Q: An arginine on a helix, next to two loop leucines, marks this site on an archaeal DUF4325 domain-containing protein. The target sequence is: MLTSIHKKKKIQLAEFISKNLLLRNSADELFNHINNLKTNKITIDFDRIQSVTRAFTHQYLINKKKSNKNIIDSNISPHVKNMFDLIEKTKSASQEVNIY

The starting design, an 88-residue minibinder, is: SSNLSPAERERIRLLKEELVDLLRMVIAAITDPEERERAKNLAVHVEEVVDSLEGIKNVAEQVVKRFGGQISPDLLNALRQLIAEAAQ

A model of the two together, with the target as the first chain:
């Protein structure tokens, strides 16, 4: 039922977790929070993120795919995007996508 | 050693991957060449030799003990959380 004027939520990862996204458990705690929100459209803001690990990125993408929420990533820097692309390439290696 | 279930082996693999990730960040933070080489040798040891929760915990504890004063609070806290997870 759509009854709210404010139907979306923005989460600043640098404030909610840290500027450094290091552990799988941090991705789990983030999505435990997200999945308990009343809103269905969630913007995850990567502004001021300094680093991400392979482990965090992999768990983040798993949890995002499992979530019933509409998750939108924003303000992803080039180096964070490179990590996201690397992890997605590993998952989709057999698809013969343009890699580089 | 005992036979490990597939779930136990997967848990070891995931925590080992996290330890390697954190070690790469530790290496990047160290300015003293001898200390940096020690950290690099630990990363090689983890990748080549470590295959148990006890081994993961012991290396992570050694990292905190040896390098804790040279790394950020976030990285130190992540190592301590990994130690706690490996001890379960």
């Amino acid at each position: 039922m759509l009854t709210s004027i404010h139907k979306k939520k923005k989460i600043q990862l640098a404030e909610f977790i840290s500027k450094n996204l290091l552990l799988r458990n941090s991705a789990d705690e983030l999505f435990n929070h997200i999945n308990n929100l009343k809103t269905n459209k969630i913007t995850i803001d990567f502004d001021r993120i300094q680093s991400v690990t392979r482990a965090f990125t992999h768990q983040y993408l798993i949890n995002k795919k499992k979530s019933n929420k509409n998750i939108i990533d924003s303000n992803i820097s080039p180096h964070v995007k490179n990590m996201f692309d690397l992890i997605e390439k590993t998952k989709s290696a057999s698809q013969e996508v343009n890699i580089y | 050693s005992s036979n490990l279930s597939p779930a136990e082996r997967e848990r070891i693999r995931l925590l080992k991957e996290e330890l390697v990730d954190l070690l790469r960040m530790v290496i990047a933070a160290i300015t003293d060449p001898e200390e940096r080489e020690r950290a690099k040798n630990l990363a090689v040891h983890v990748e080549e030799v470590v295959d148990s929760l006890e081994g993961i915990k012991n290396v992570a504890e050694q990292v905190v003990k040896r390098f804790g004063g040279q790394i950020s609070p976030d990285l130190l806290n992540a190592l301590r959380q990994l130690i706690a997870e490996a001890a379960q």

How do they meet?

A: Every structure and binding effect here is computed, and none is measured. That arginine, target Arg24, meets Leu14, Glu17 and Glu18 on binder helix 1. Farther along, binder Asp21 sits against target Thr53, Arg54 and Ala55. Helix 4 covers the target loop bearing Ser18, Asn20, Leu22 and Leu23.

Q: The first round changes binder Asp74, on helix 4, which hydrogen-bonds to target Ser18 and Asn20. Does the D74E variant hold on more tightly?

A: Seemingly not; its predicted grip stays similar, and the starting design remains the incumbent. Glutamate keeps both partners and rests against Asn20, suggesting there is room for a longer acid.

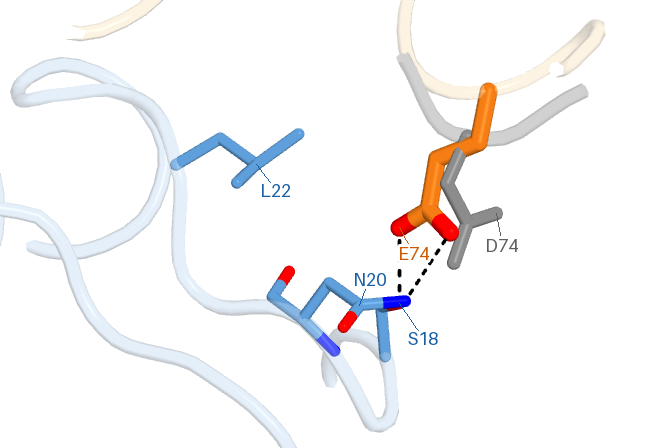
D74E near target Ser18, Asn20 and Leu22, with the old side chain gray, the new one orange and target residues blue. Dashes in these pictures mark polar contacts in a single prediction; the text follows the consensus of the predictions, so the two can differ.

Q: Binder Glu18 hydrogen-bonds to the target Arg24 backbone, the binder's own Arg24 lies near target Arg54, and binder Glu85 grazes target Asn25. Identify the impact of E18R+R24Y+E85Q.

A: Predicted binding strength falls sharply, and no reliable bound arrangement emerges. The new arginine may repel target Arg24, though the mutations are not separated here.

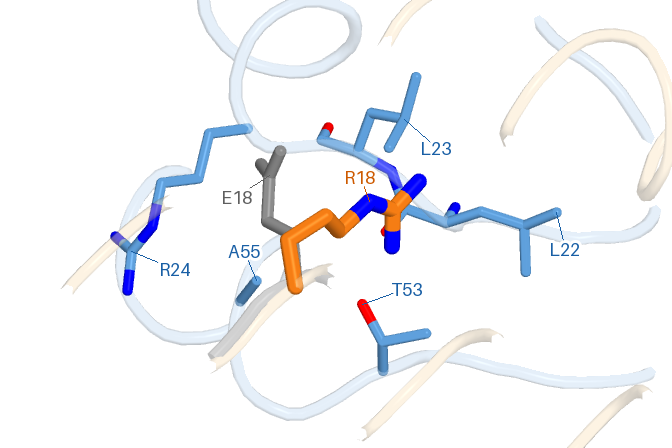
E18R overlaid on the earlier design's pose, near target Leu23, Arg24 and Ala55.

Q: Binder Glu17 forms a salt bridge with target Arg24. Would dropping E17S from the panel mean missing a better binder?

A: No, drop it; predicted binding declines. Serine makes no lasting contact, and binder Asp21 stops packing against target Arg54. A short, neutral side chain probably cannot replace the charge pair.

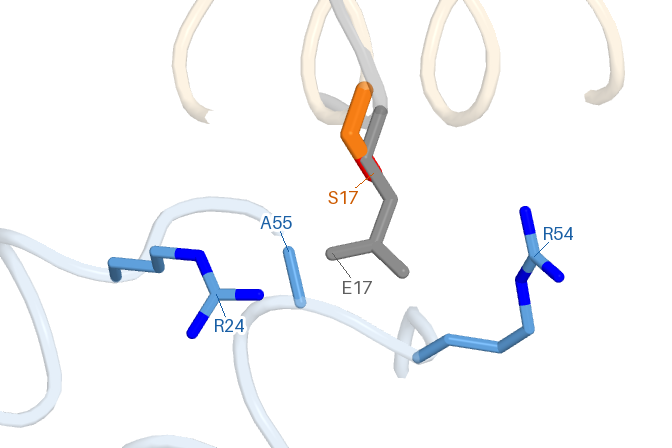
E17S near target Arg24, Arg54 and Ala55.

Q: Binder Leu14 and Gln81 rest against target Arg24 and Leu23 respectively, while binder Arg24 lies near target Arg54. Does L14Q+R24I+Q81E hold on more tightly?

A: Seemingly yes; predicted binding improves, making this the incumbent. Gln14 and Glu81 keep those contacts, while Ile24 has no steady partner. Removing repulsion from target Arg54 may help, but no mutation is isolated. The gain comes although binder Arg13 now approaches target Arg24 and binder Asp21 loses its hydrogen bond to the target Arg54 backbone.

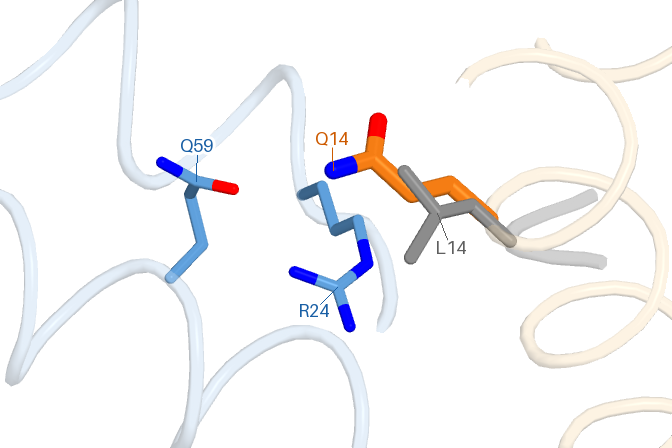
L14Q near target Arg24 and Gln59.

Q: Binder Asp74 bonds to target Ser18 and Asn20, whereas binder Arg38, on helix 2, and Asn77 have no stable target contacts. What does R38V+D74S+N77S do to binding strength?

A: It decreases in the prediction. Ser74 still bonds to Asn20 and leans on it, but loses Ser18. That loss could be responsible, although the other mutations may contribute.

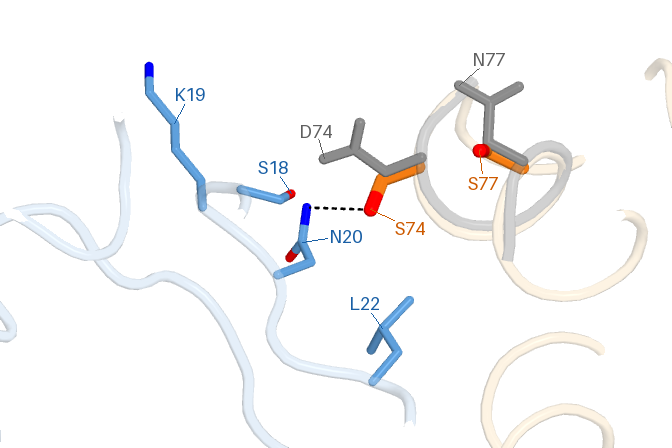
D74S and N77S near target Ser18, Lys19, Asn20 and Leu22.

Q: Binder Glu18 touches target Leu23, Arg24 and Ala55, bonding to the Arg24 backbone. I'm tempted to drop E18A. Would I miss a better binder?

A: Yes, keep it; it is predicted to bind far better and becomes the incumbent. Alanine only brushes target Leu22, Leu23 and Thr53, but the binder shifts. Its Gln14 leaves target Arg24 to lie against Asn25 and hydrogen-bond to that backbone, and its Leu15 settles on target Leu23. Binder Met25 loses target Leu22, and binder Asp74 its bond to target Ser18. Trimming the glutamate plausibly permits a better overall fit, worth more than the contacts surrendered.

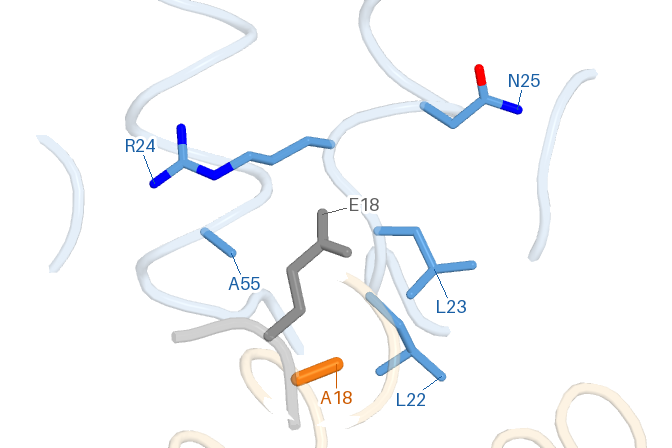
E18A near target Leu22, Leu23, Arg24, Asn25 and Ala55.

Q: Binder Ala78, on helix 4, now sits against target Asn20. Does A78R hold on more tightly?

A: Seemingly not; its predicted grip loosens greatly, with no dependable placement on the target. Arginine is probably too large for the space alanine occupies.

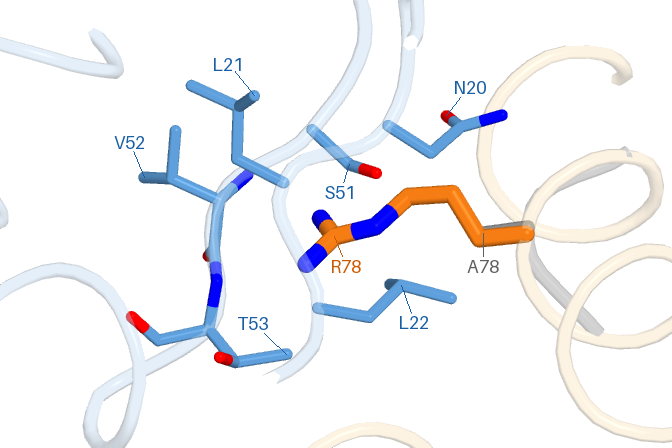
A78R overlaid on the earlier design's pose, near target Asn20, Leu22 and Ser51.

Q: Binder Glu17 pairs with target Arg24. Binder Glu81 hydrogen-bonds to target Ser18 and Asn20 and rests on target Leu22, which binder Leu82 skims. Identify the impact of E17T+E81Y+L82I.

A: Computed binding strength drops steeply, leaving the new contacts uncertain. Losing both acids could weaken the polar attachments of both helices at once.

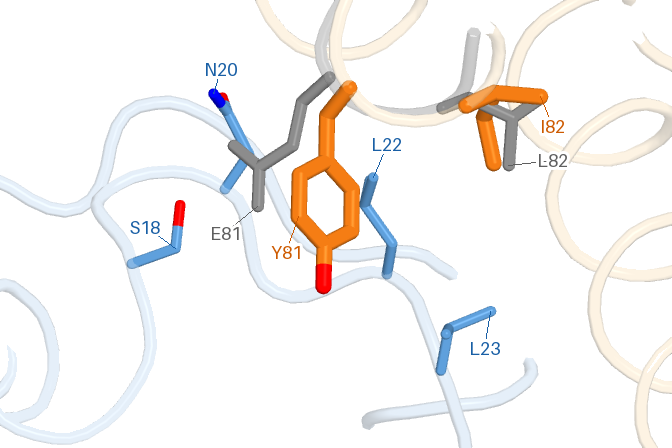
E81Y and L82I overlaid on the earlier design's pose, near target Ser18, Asn20 and Leu22.

Q: Binder Glu85 lies against target Leu23. Would skipping E85Q mean missing a better binder?

A: No, it is expected to bind about the same, so the incumbent stays. Glutamine only grazes Leu23, suggesting that neither this contact nor the charge matters much.

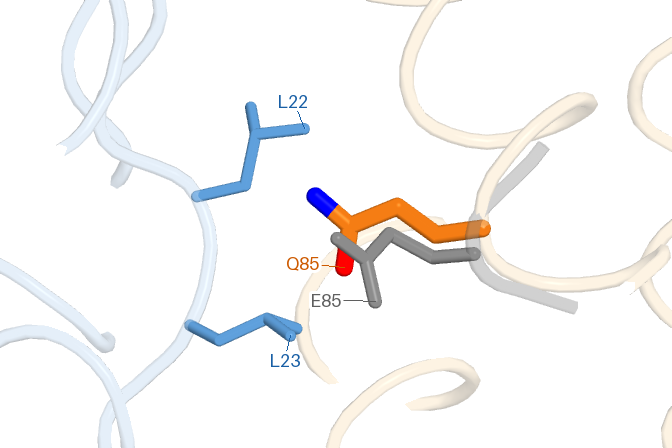
E85Q near target Leu22 and Leu23.

Q: Binder Ser72 is in a loop with no regular target contact. Does S72D tighten the hold?

A: Seemingly not; the modelled grip stays similar. Aspartate finds no partner either, presumably being too distant for its charge to count.

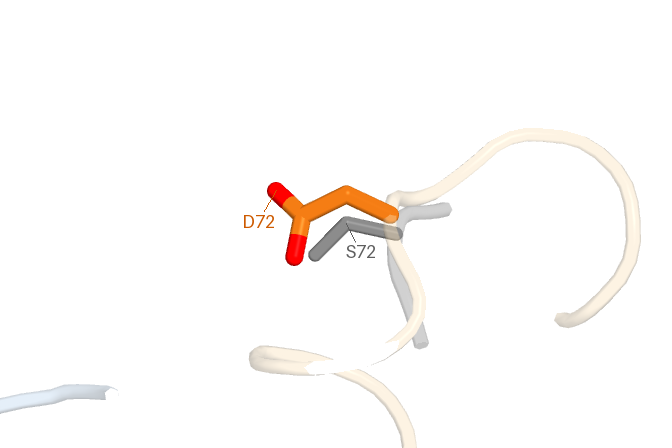
S72D, with no target residue close enough to draw.

Q: Binder Glu17 pairs with target Arg24, while binder Ala78 and Glu81 both meet target Asn20. How does E17D+A78Y+E81M affect binding strength?

A: It falls greatly in the prediction, and no convincing complex appears. A shorter acid, a bulky ring and the loss of a hydrogen-bonding carboxylate could each contribute.

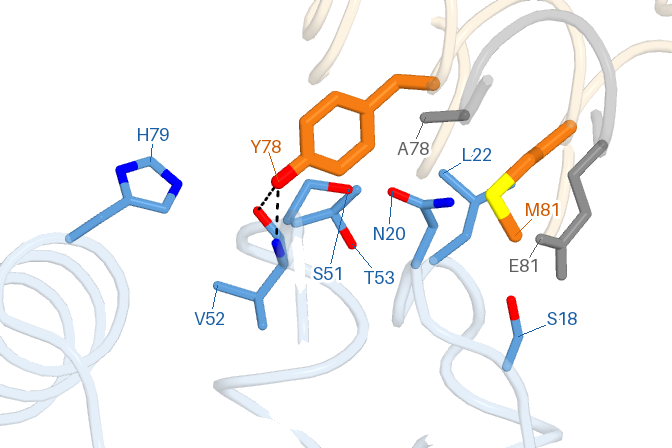
A78Y and E81M overlaid on the earlier design's pose, near target Ser18, Asn20 and Leu22.

Q: Binder Ile30, in a loop, makes no sustained target contact. I'm tempted to drop I30V. Would I miss anything?

A: No, predicted binding is about the same. Valine also stays clear, so the missing carbon likely means little to the interface.

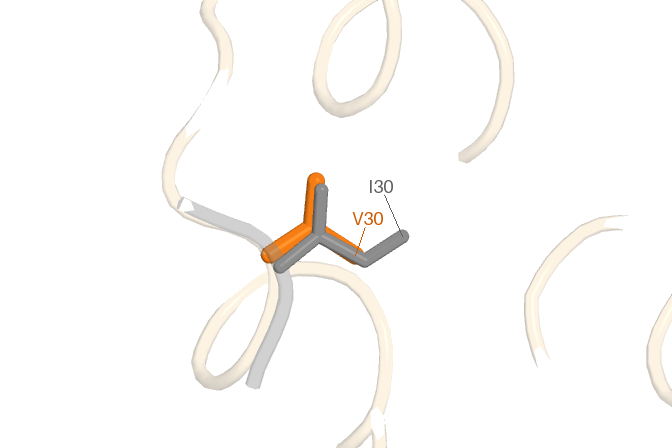
I30V, with no target residue close enough to draw.

Q: Binder Ser2, in the N-terminal loop, has no steady target partner. Does S2P hold on more tightly?

A: Seemingly not; its computed grip is similar. Proline gains no contact, and its backbone restriction is probably easy to accommodate at a chain end.

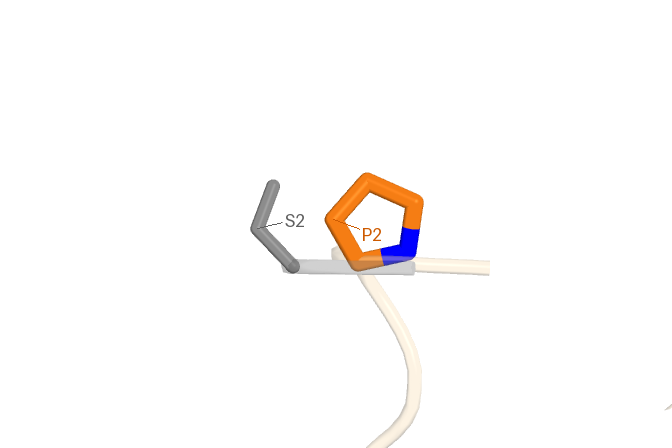
S2P, with no target residue close enough to draw.

Q: Besides its salt bridge, binder Glu17 lies against target Arg24 and Ala55. Identify the impact of E17K.

A: Predicted binding strength decreases sharply, and the binder's position becomes uncertain. Lysine likely turns attraction to target Arg24 into repulsion.

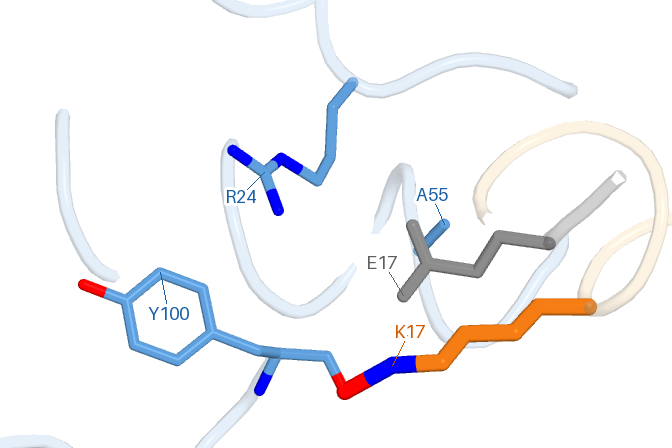
E17K near target Arg24, Ala55 and Tyr100.

Q: Binder Asp74, Ala78 and Glu85 touch target Gln50, Asn20 and Leu23 respectively. Would dropping D74L+A78L+E85Q cost me a better binder?

A: No, drop it; predicted binding declines severely, without a trustworthy arrangement. E85Q alone changes little, which points toward the leucines. Crowding at position 78 would fit the A78R result, but D74L may share the blame.

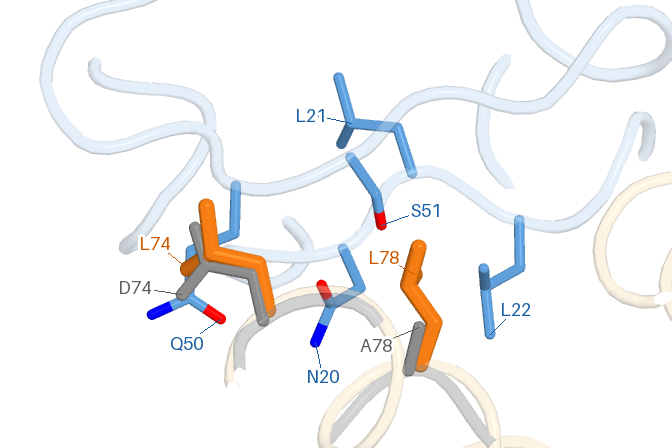
A78L and D74L overlaid on the earlier design's pose, near target Asn20, Leu22 and Gln50.

Q: Returning to binder Glu17 and its bridge to target Arg24, does E17R hold on more tightly?

A: Seemingly not; the modelled grip loosens drastically, and no contacts can be assigned. With serine unfavorable and both positive residues much more so, the negative charge appears important.

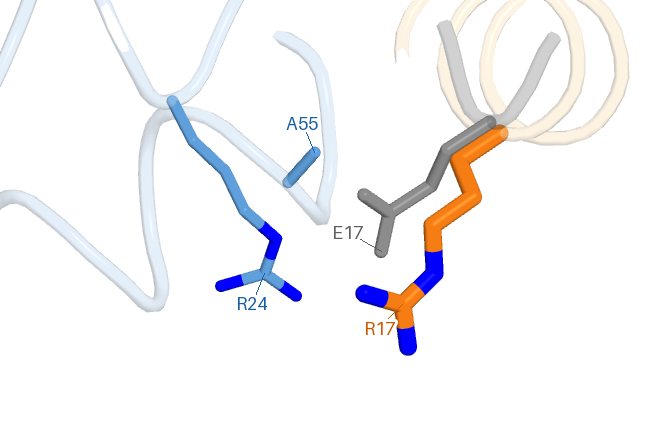
E17R near target Arg24 and Ala55.

Q: Binder Leu22 nestles against target Leu22 and Thr53, while binder Ala78 and Glu81 meet the target loop around Asn20. Identify the impact of L22A+A78T+E81S.

A: Expected binding strength falls a long way, with no clear docking position. Lost hydrophobic packing, a branched residue at 78 and serine's short reach are all plausible causes that this round cannot separate.

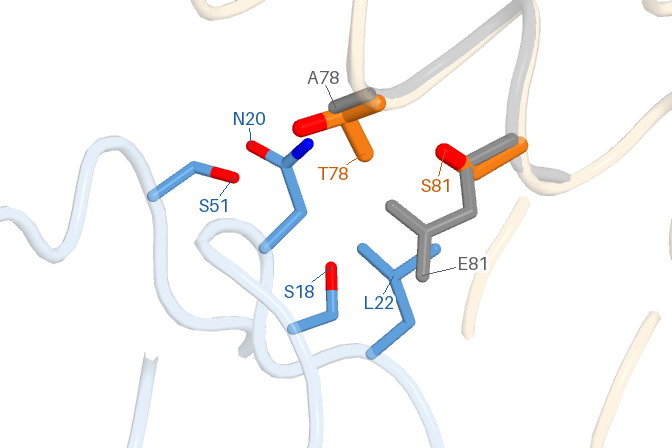
E81S and A78T overlaid on the earlier design's pose, near target Ser18, Asn20 and Leu22.

Q: Binder Asp21 forms a salt bridge with target Arg54 and bonds to the backbone there and at Ala55. Binder Leu15 and Asp74 touch target Leu23 and Gln50 respectively. Would omitting L15F+D21E+D74N mean missing a better binder?

A: No, drop it; predicted binding declines greatly. Phe15 still meets Leu23, and Asn74 just brushes target Asn20 and Gln50. Glu21 keeps the backbone bonds but loses the salt bridge. Binder Leu22 leaves target Leu22 and Thr53, and binder Glu81 trades packing against target Leu22 for Asn20. The longer acid or the larger ring may push the helices out of position.

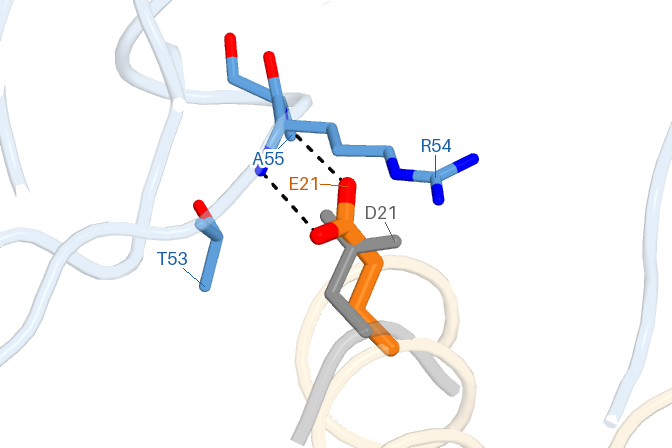
D21E near target Thr53, Arg54 and Ala55.

Q: Binder Glu17 pairs with target Arg24, and binder Leu22 meets target Leu22 and Thr53. Binder Glu81 bonds to target Ser18 and Asn20. Does E17F+L22A+E81Y hold on more tightly?

A: Seemingly not; its predicted grip is far looser, with no well-defined complex. Aromatic rings probably cannot replace the acids, and alanine offers less packing surface, but their separate costs are unknown.

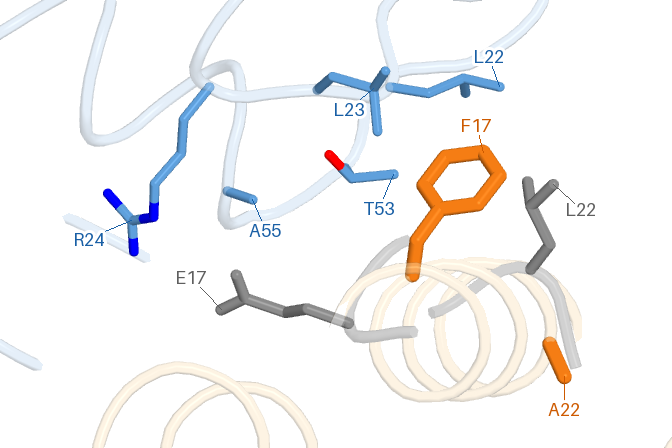
E17F and L22A near target Leu22, Arg24, Thr53 and Ala55.

Q: Which design comes out best?

A: The incumbent carrying L14Q+E18A+R24I+Q81E, which is predicted to bind far better than the start, through a confidently modelled interface. Its sequence is: SSNLSPAERERIRQLKEALVDLLIMVIAAITDPEERERAKNLAVHVEEVVDSLEGIKNVAEQVVKRFGGQISPDLLNALRELIAEAAQ

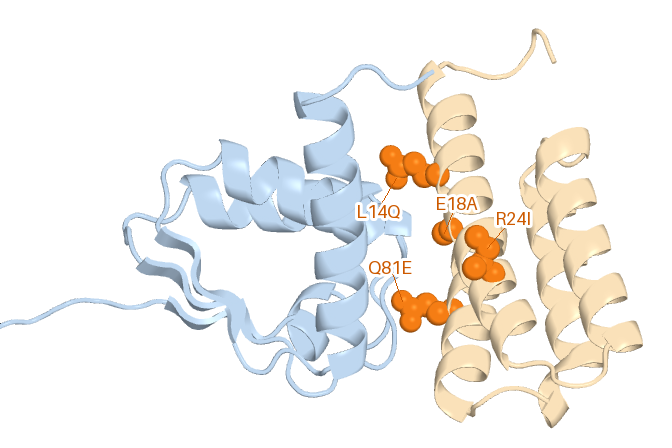
The final complex, with the target pale blue, the binder pale orange and side chains that differ from the start as orange spheres.

Q: What does this target want from a binder?

A: The predictions favor two acids on helix 1: Glu17 for target Arg24, and Asp21 for target Arg54 and the adjoining backbone. Between them they favor a small Ala18, which seems to let binder Gln14 reach target Asn25 and binder Leu15 cover target Leu23. Binder Leu22 adds hydrophobic packing against target Leu22 and Thr53.

On helix 4, they favor a small Ala78 against target Asn20, with Glu81 hydrogen-bonding to target Ser18 and Asn20. Support is most direct for binder positions 17, 18 and 78, since 14, 15, 21, 22, 24 and 81 change only in combinations. The single mutations at 2, 30, 72 and 85 make little predicted difference.

The predictions argue against removing or reversing the charge at binder position 17 and against large side chains at 18 or 78. More tentatively, they disfavor lengthening Asp21, shrinking binder Leu22 or placing a positive charge beside target Arg54.